Scientist: A phenylalanine juts from a helix at this site on a bacterial PNPLA domain-containing protein, and a 66-residue minibinder lies against it.

The target sequence is: MSRAKSPTPARSPRKTAAASSEAAAKPEAGVSRAPVLVDLALQGGGAHGAFTWGVIDRLLEEEWLRIDGVSGTSAGAMNAAVMADGYAAGGAAGARAALDAYWRHVADAARFSPFQRGPLDVLLGRWTLDNSPLFIAMDLMSRLYSPYDLNPAGTNPLRSVLEKAIDFDRLKTSPVKVFITATNVRTGRGRVFRNAEITPEVLLASACLPTLFQAVEIDGESYWDGGYAGNPTMTPLVRELDSDDTILVPINPIERPGTPRTAAEILNRLNEVSFNSALLKELRMIALLRQVADPGHSEGAQWAKMRIHLVRNSIMSTLGYSSKLNAEWTFLSMLRDEGRRAAEAFLEADADNIGKRSSVDLDLLLEGV

The starting binder is: SIDKDEIVREFLKLIFGPLLKMKENGLLSKEEASEYKEEVKKFFEKNDLSEDIVDEMKEFLKELME

What surrounds that ring?

Colleague: The target's F112 adjoins a loop carrying P114. Nearby lie P157 and a largely nonpolar stretch from P133 to M141. All structures here are computed, and effects on binding come from scoring those models, not from measurement.

Scientist: Edits are to the binder, and the parent is the best design so far. What does N47F do?

Colleague: It is predicted to improve binding and is carried forward. This loop position touches the target's F112 before and after, but a ring probably covers it better than a small polar amide. The binder's F44 also gains contact with P114.

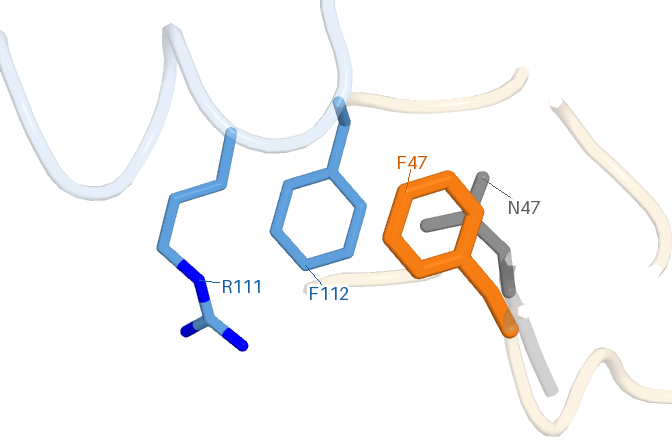
N47F beside target R111 and F112, with the old side chain gray, the new one orange and target residues blue. Throughout, dashed lines are the polar contacts of just the one model drawn; the text follows the consensus of the predictions, so the two can differ.

Scientist: And F11V with F43V?

Colleague: That variant is far inferior by the score. The parent's rings, on the first and second helices, both lie against target F112, S113 and P114. With valines, no reliable pose emerges. They may be too short to fill that space, though neither edit is isolated.

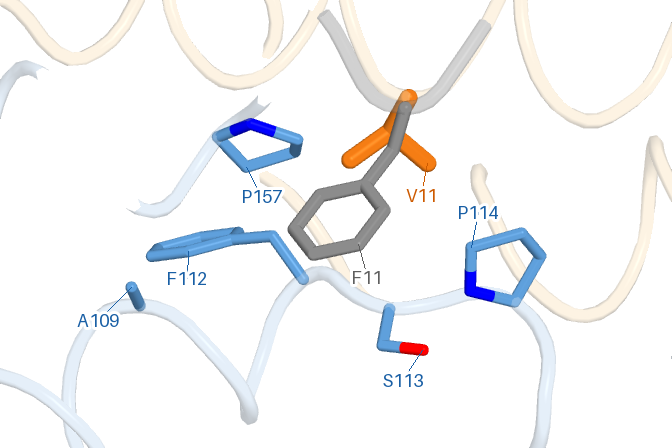
F11V, overlaid on the parent's pose, near target F112, P114 and P157.

Scientist: What about F11H alone?

Colleague: It is predicted to bind worse. Histidine reaches the same target residues, F112, S113, P114 and P157, so I infer that a smaller, more polar ring suits this mostly nonpolar spot less well.

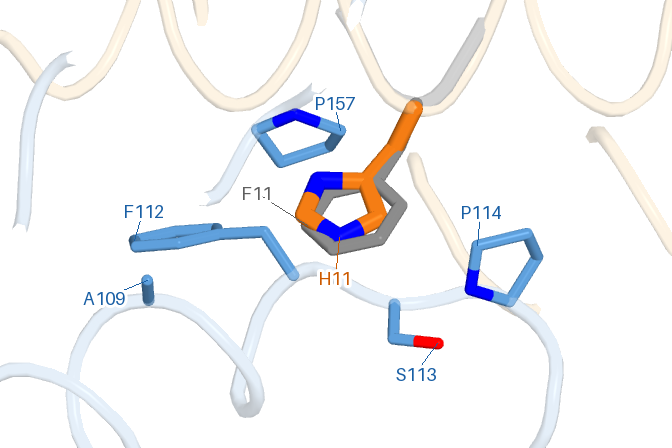
F11H among target F112, S113, P114 and P157.

Scientist: How do K21M and F43H fare?

Colleague: The pair is computed to be favorable and joins the parent. H43 keeps the phenylalanine's contacts and adds hydrogen bonds to the backbone of target F112 and S113. On the first helix, M21 sheds a charge and stays against Y145 and L150, while losing M141 in this model. Either edit could be responsible.

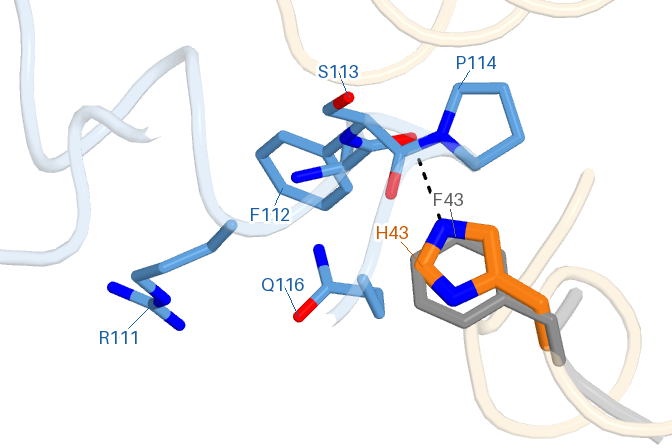
F43H beside target F112, S113, P114 and Q116.

Scientist: Suppose F11H comes with L19M and F44I.

Colleague: Predicted binding is much worse, and the model finds no dependable placement. In the parent, L19 grazes target L134 and A137, and F44 rests on P114. F11H alone costs less, so the other edits probably add to the damage.

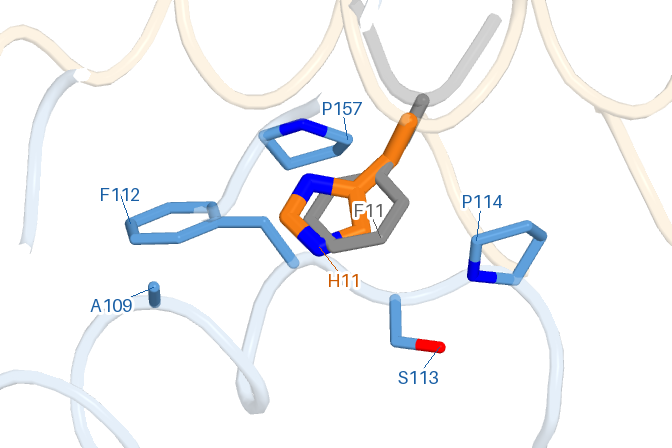
F11H near target F112, P114 and P157.

Scientist: What happens with L14F and Y36W?

Colleague: They are predicted to impair binding severely. On the first helix, F14 trades the leucine's contacts with target T155 and P157 for F115, M138 and F213. On the second, W36 keeps P133, L134 and A137, but the binder's E39 and V40 lose their hold there. The extra bulk may displace that helix.

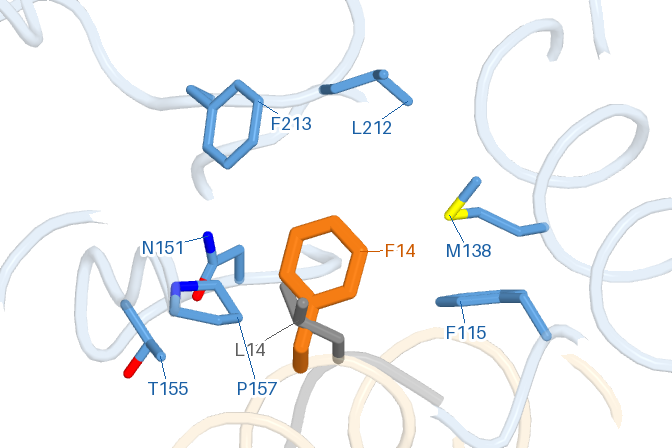
L14F among target F115, M138, T155, P157 and F213.

Scientist: And L27A, E39Q and F47A?

Colleague: Together they are computed to be strongly unfavorable. Shortening loop residue 27 loses target M141, Q39 keeps P133 but loses L134, and A47 offers F112 only a methyl group. Reduced nonpolar coverage is a plausible cause, spread over several positions.

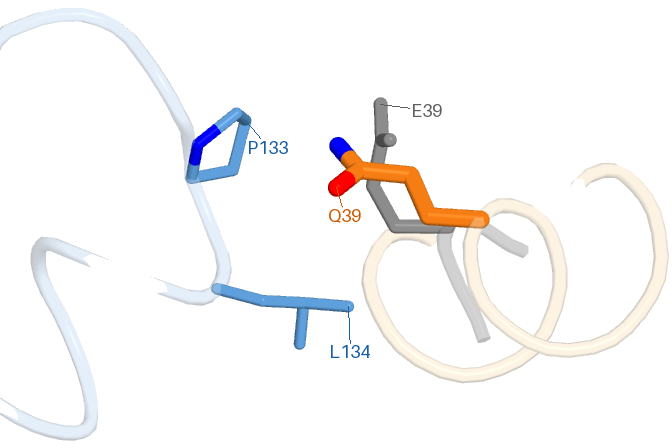
E39Q beside target P133 and L134.

Scientist: How about S1Y with F44V?

Colleague: By the score, it is far inferior. The terminal serine only brushes target K164, whereas Y1 makes a backbone hydrogen bond to it. But V44 falls away from P114, and the binder's H43 loses its bond to S113 and its contact with Q116. The ring at 44 may help seat its neighbor.

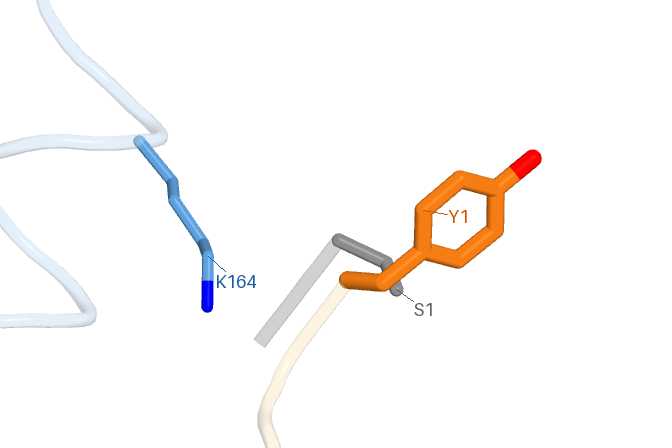
S1Y beside target K164.

Scientist: What do E10Y, I15L and E39M give?

Colleague: This variant is predicted to bind worse. Y10 adds target N156, L15 adds P114, and M39 keeps P133 and L134. Meanwhile, the binder's F11 and L14 lose P157, and H43 no longer packs against F112. The new contacts seem to come at the expense of established ones.

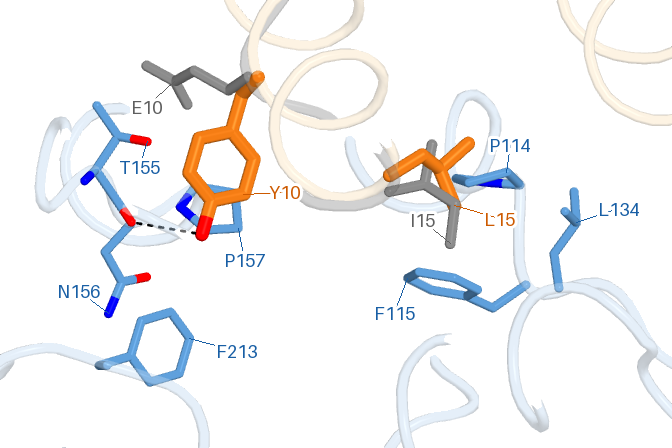
E10Y and I15L with target P114, F115, L134, N156 and P157.

Scientist: And L14Q with E39S?

Colleague: The combination is computed to be unfavorable. Q14 keeps target P157 but loses T155, and the short S39 keeps L134 but loses P133. A new hydrogen bond from the binder's E10 to T155 apparently fails to make up for the thinner packing.

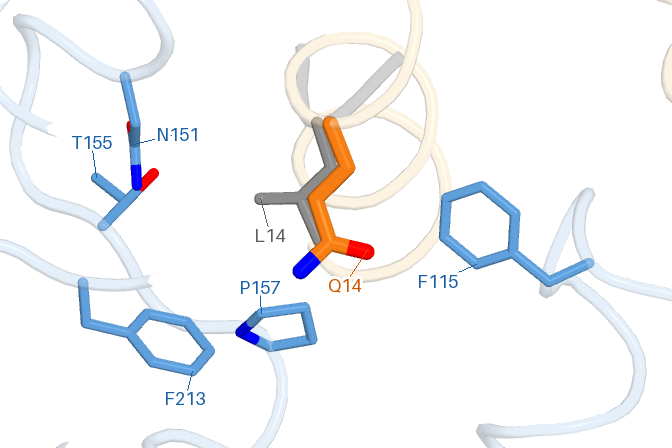
L14Q near target T155 and P157.

Scientist: What about I2L, I7L and F11Y?

Colleague: That variant is superior by the score and becomes the parent. L2, in the opening loop, adds target A109 and K164 to H105 and V161. L7, on the first helix, adds P157 to A109 and F112. Y11 retains a six-membered ring and the phenylalanine's contacts. Leucine's different branching may fit better, but the three edits share the credit.

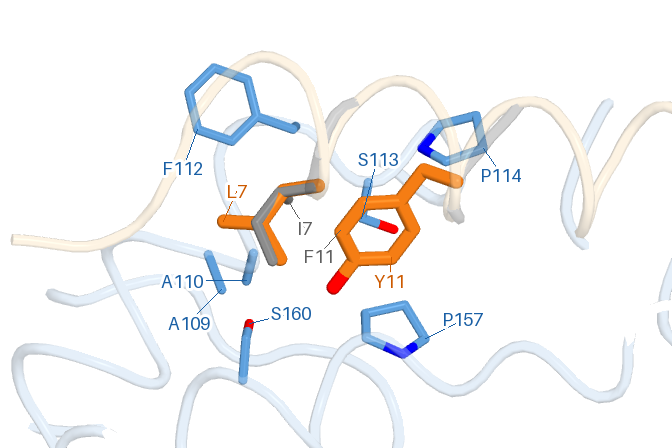
F11Y and I7L with target A109, F112, P114 and P157.

Scientist: How do E39Y and F44Y compare with that parent?

Colleague: They are predicted to impair binding. Both keep their packing and add hydrogen bonds to the target backbone, Y39 at P114 and Q116, Y44 at F112. Elsewhere, L7 loses target P157, N25 loses packing on Y145, and L27 loses M141, which may outweigh those bonds.

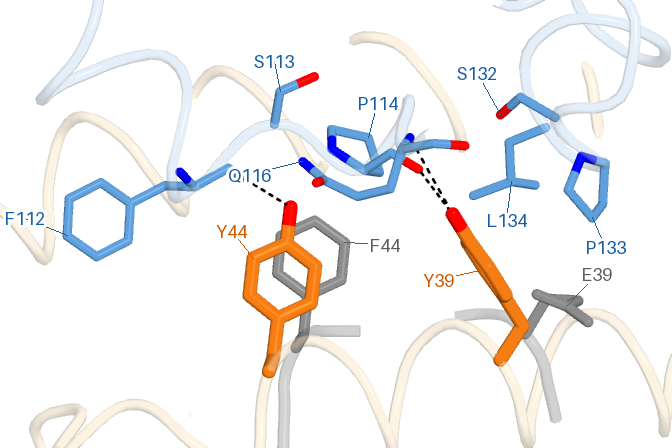
E39Y and F44Y with target F112, P114, Q116, P133 and L134.

Scientist: And E35M?

Colleague: The score is essentially unchanged, so the parent stays. On the second helix, E35 has no lasting contact and methionine merely skims target P133, probably too peripheral to matter.

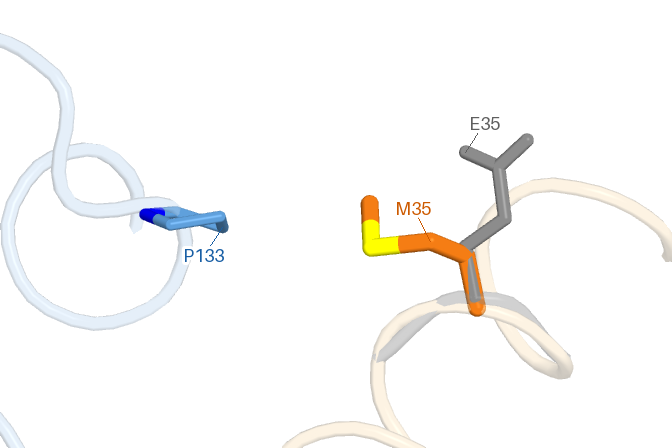
E35M near target P133.

Scientist: What does E39Y do with K58R?

Colleague: Predicted binding is worse. Position 58, on the third helix, makes no steady target contact with either side chain. Y39 keeps target P133 and L134 and bonds to the P114 backbone, but M21 loses M141 and D149, both contacts in the current parent, and N25 loses packing on Y145.

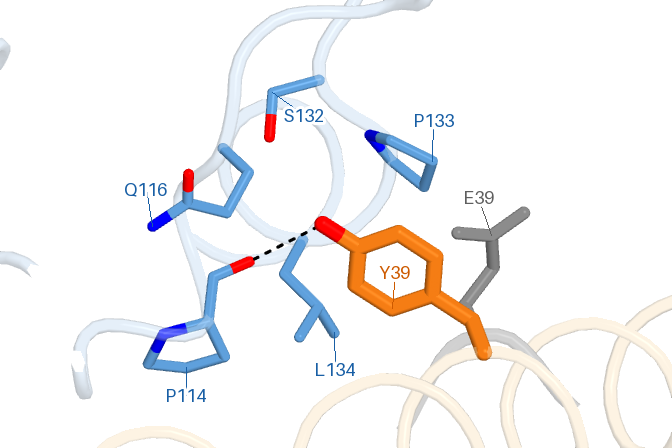
E39Y with target P114, Q116, P133 and L134.

Scientist: And E39Y by itself?

Colleague: It too is inferior by the score. The same contacts shift, so K58R is not needed for the decline. Although the binder's Y36 gains a bond to the backbone of target P133, the larger side chain at 39 may tilt the binder enough to loosen M21 and N25.

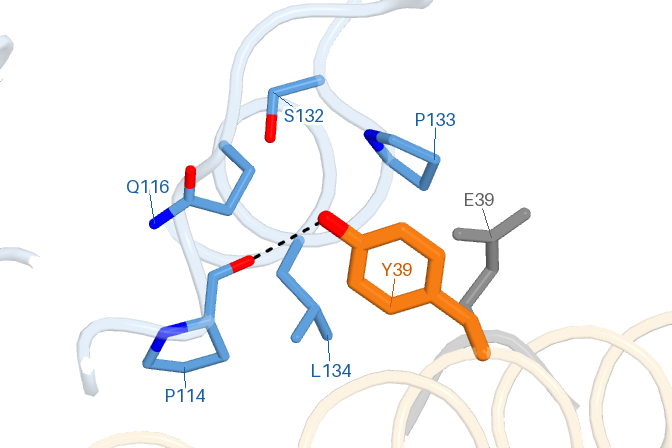
E39Y beside target P114, P133 and L134.

Scientist: What if Y36F and K41T accompany E39Y?

Colleague: The trio is computed to be unfavorable. F36 loses target A137, and position 41 on the same helix stays clear of the target. Y39 still bonds to P114 but loses P133, and the losses at M21 and N25 recur. Removing the hydroxyl at 36 brings no rescue in this combination.

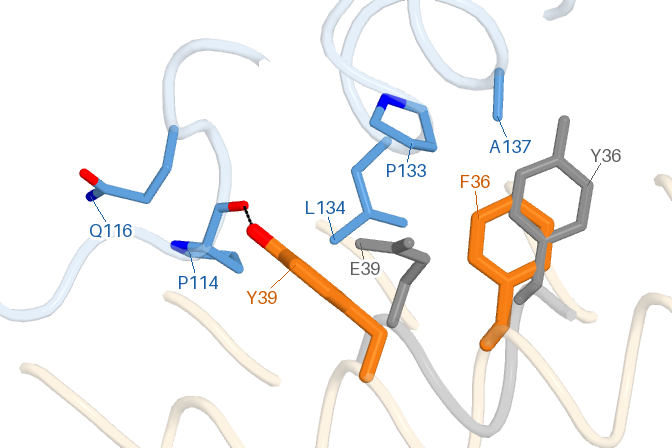
Y36F and E39Y with target P114, P133, L134 and A137.

Scientist: What about V40I?

Colleague: It is predicted to bind worse. Both side chains meet target L134 from the second helix, but I15 loses that residue, M21 loses D149, and N25 loses packing on Y145. One extra methylene may be enough to crowd the fit.

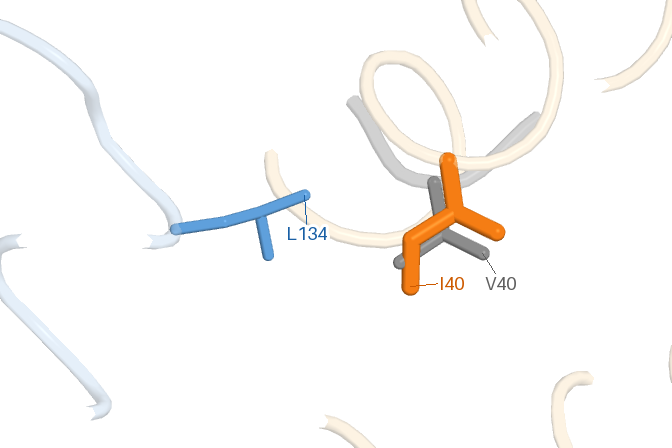
V40I beside target L134.

Scientist: Which design is best overall?

Colleague: The one combining I2L, I7L, F11Y, K21M, F43H and N47F. It is predicted to bind far better than the start, with a confidently modelled interface.

Its sequence is: SLDKDELVREYLKLIFGPLLMMKENGLLSKEEASEYKEEVKKHFEKFDLSEDIVDEMKEFLKELME

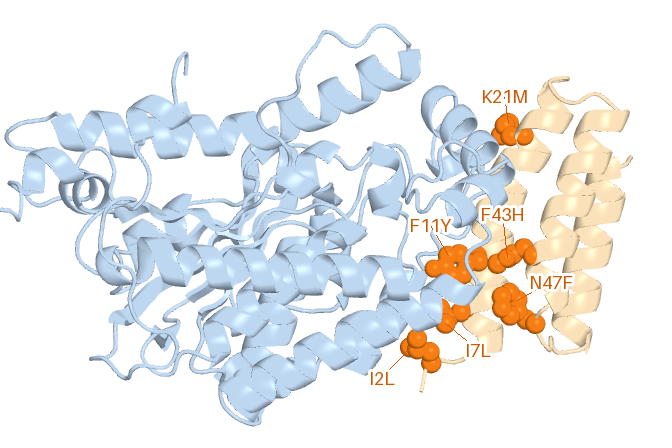
The final complex, with the target pale blue, the binder pale orange and side chains that differ from the start as orange spheres.

Scientist: So what does this target want from a binder?

Colleague: The predictions favor rings around target F112 and P114: tyrosine or phenylalanine at binder position 11, phenylalanine at 44 and 47, and histidine at 43, where it can reach the backbone. Leucines at 2, 7 and 14 cover the surface from H105 to P157, and M21, N25 and L27 hold the patch around M141 and Y145. Near P133 and L134, they favor keeping Y36, E39 and V40. Several of these preferences rest on grouped edits.

The predictions argue against shrinking the rings, histidine at 11, tyrosine at 39 and more bulk at 40. An added hydrogen bond appears worthwhile only when the existing packing survives.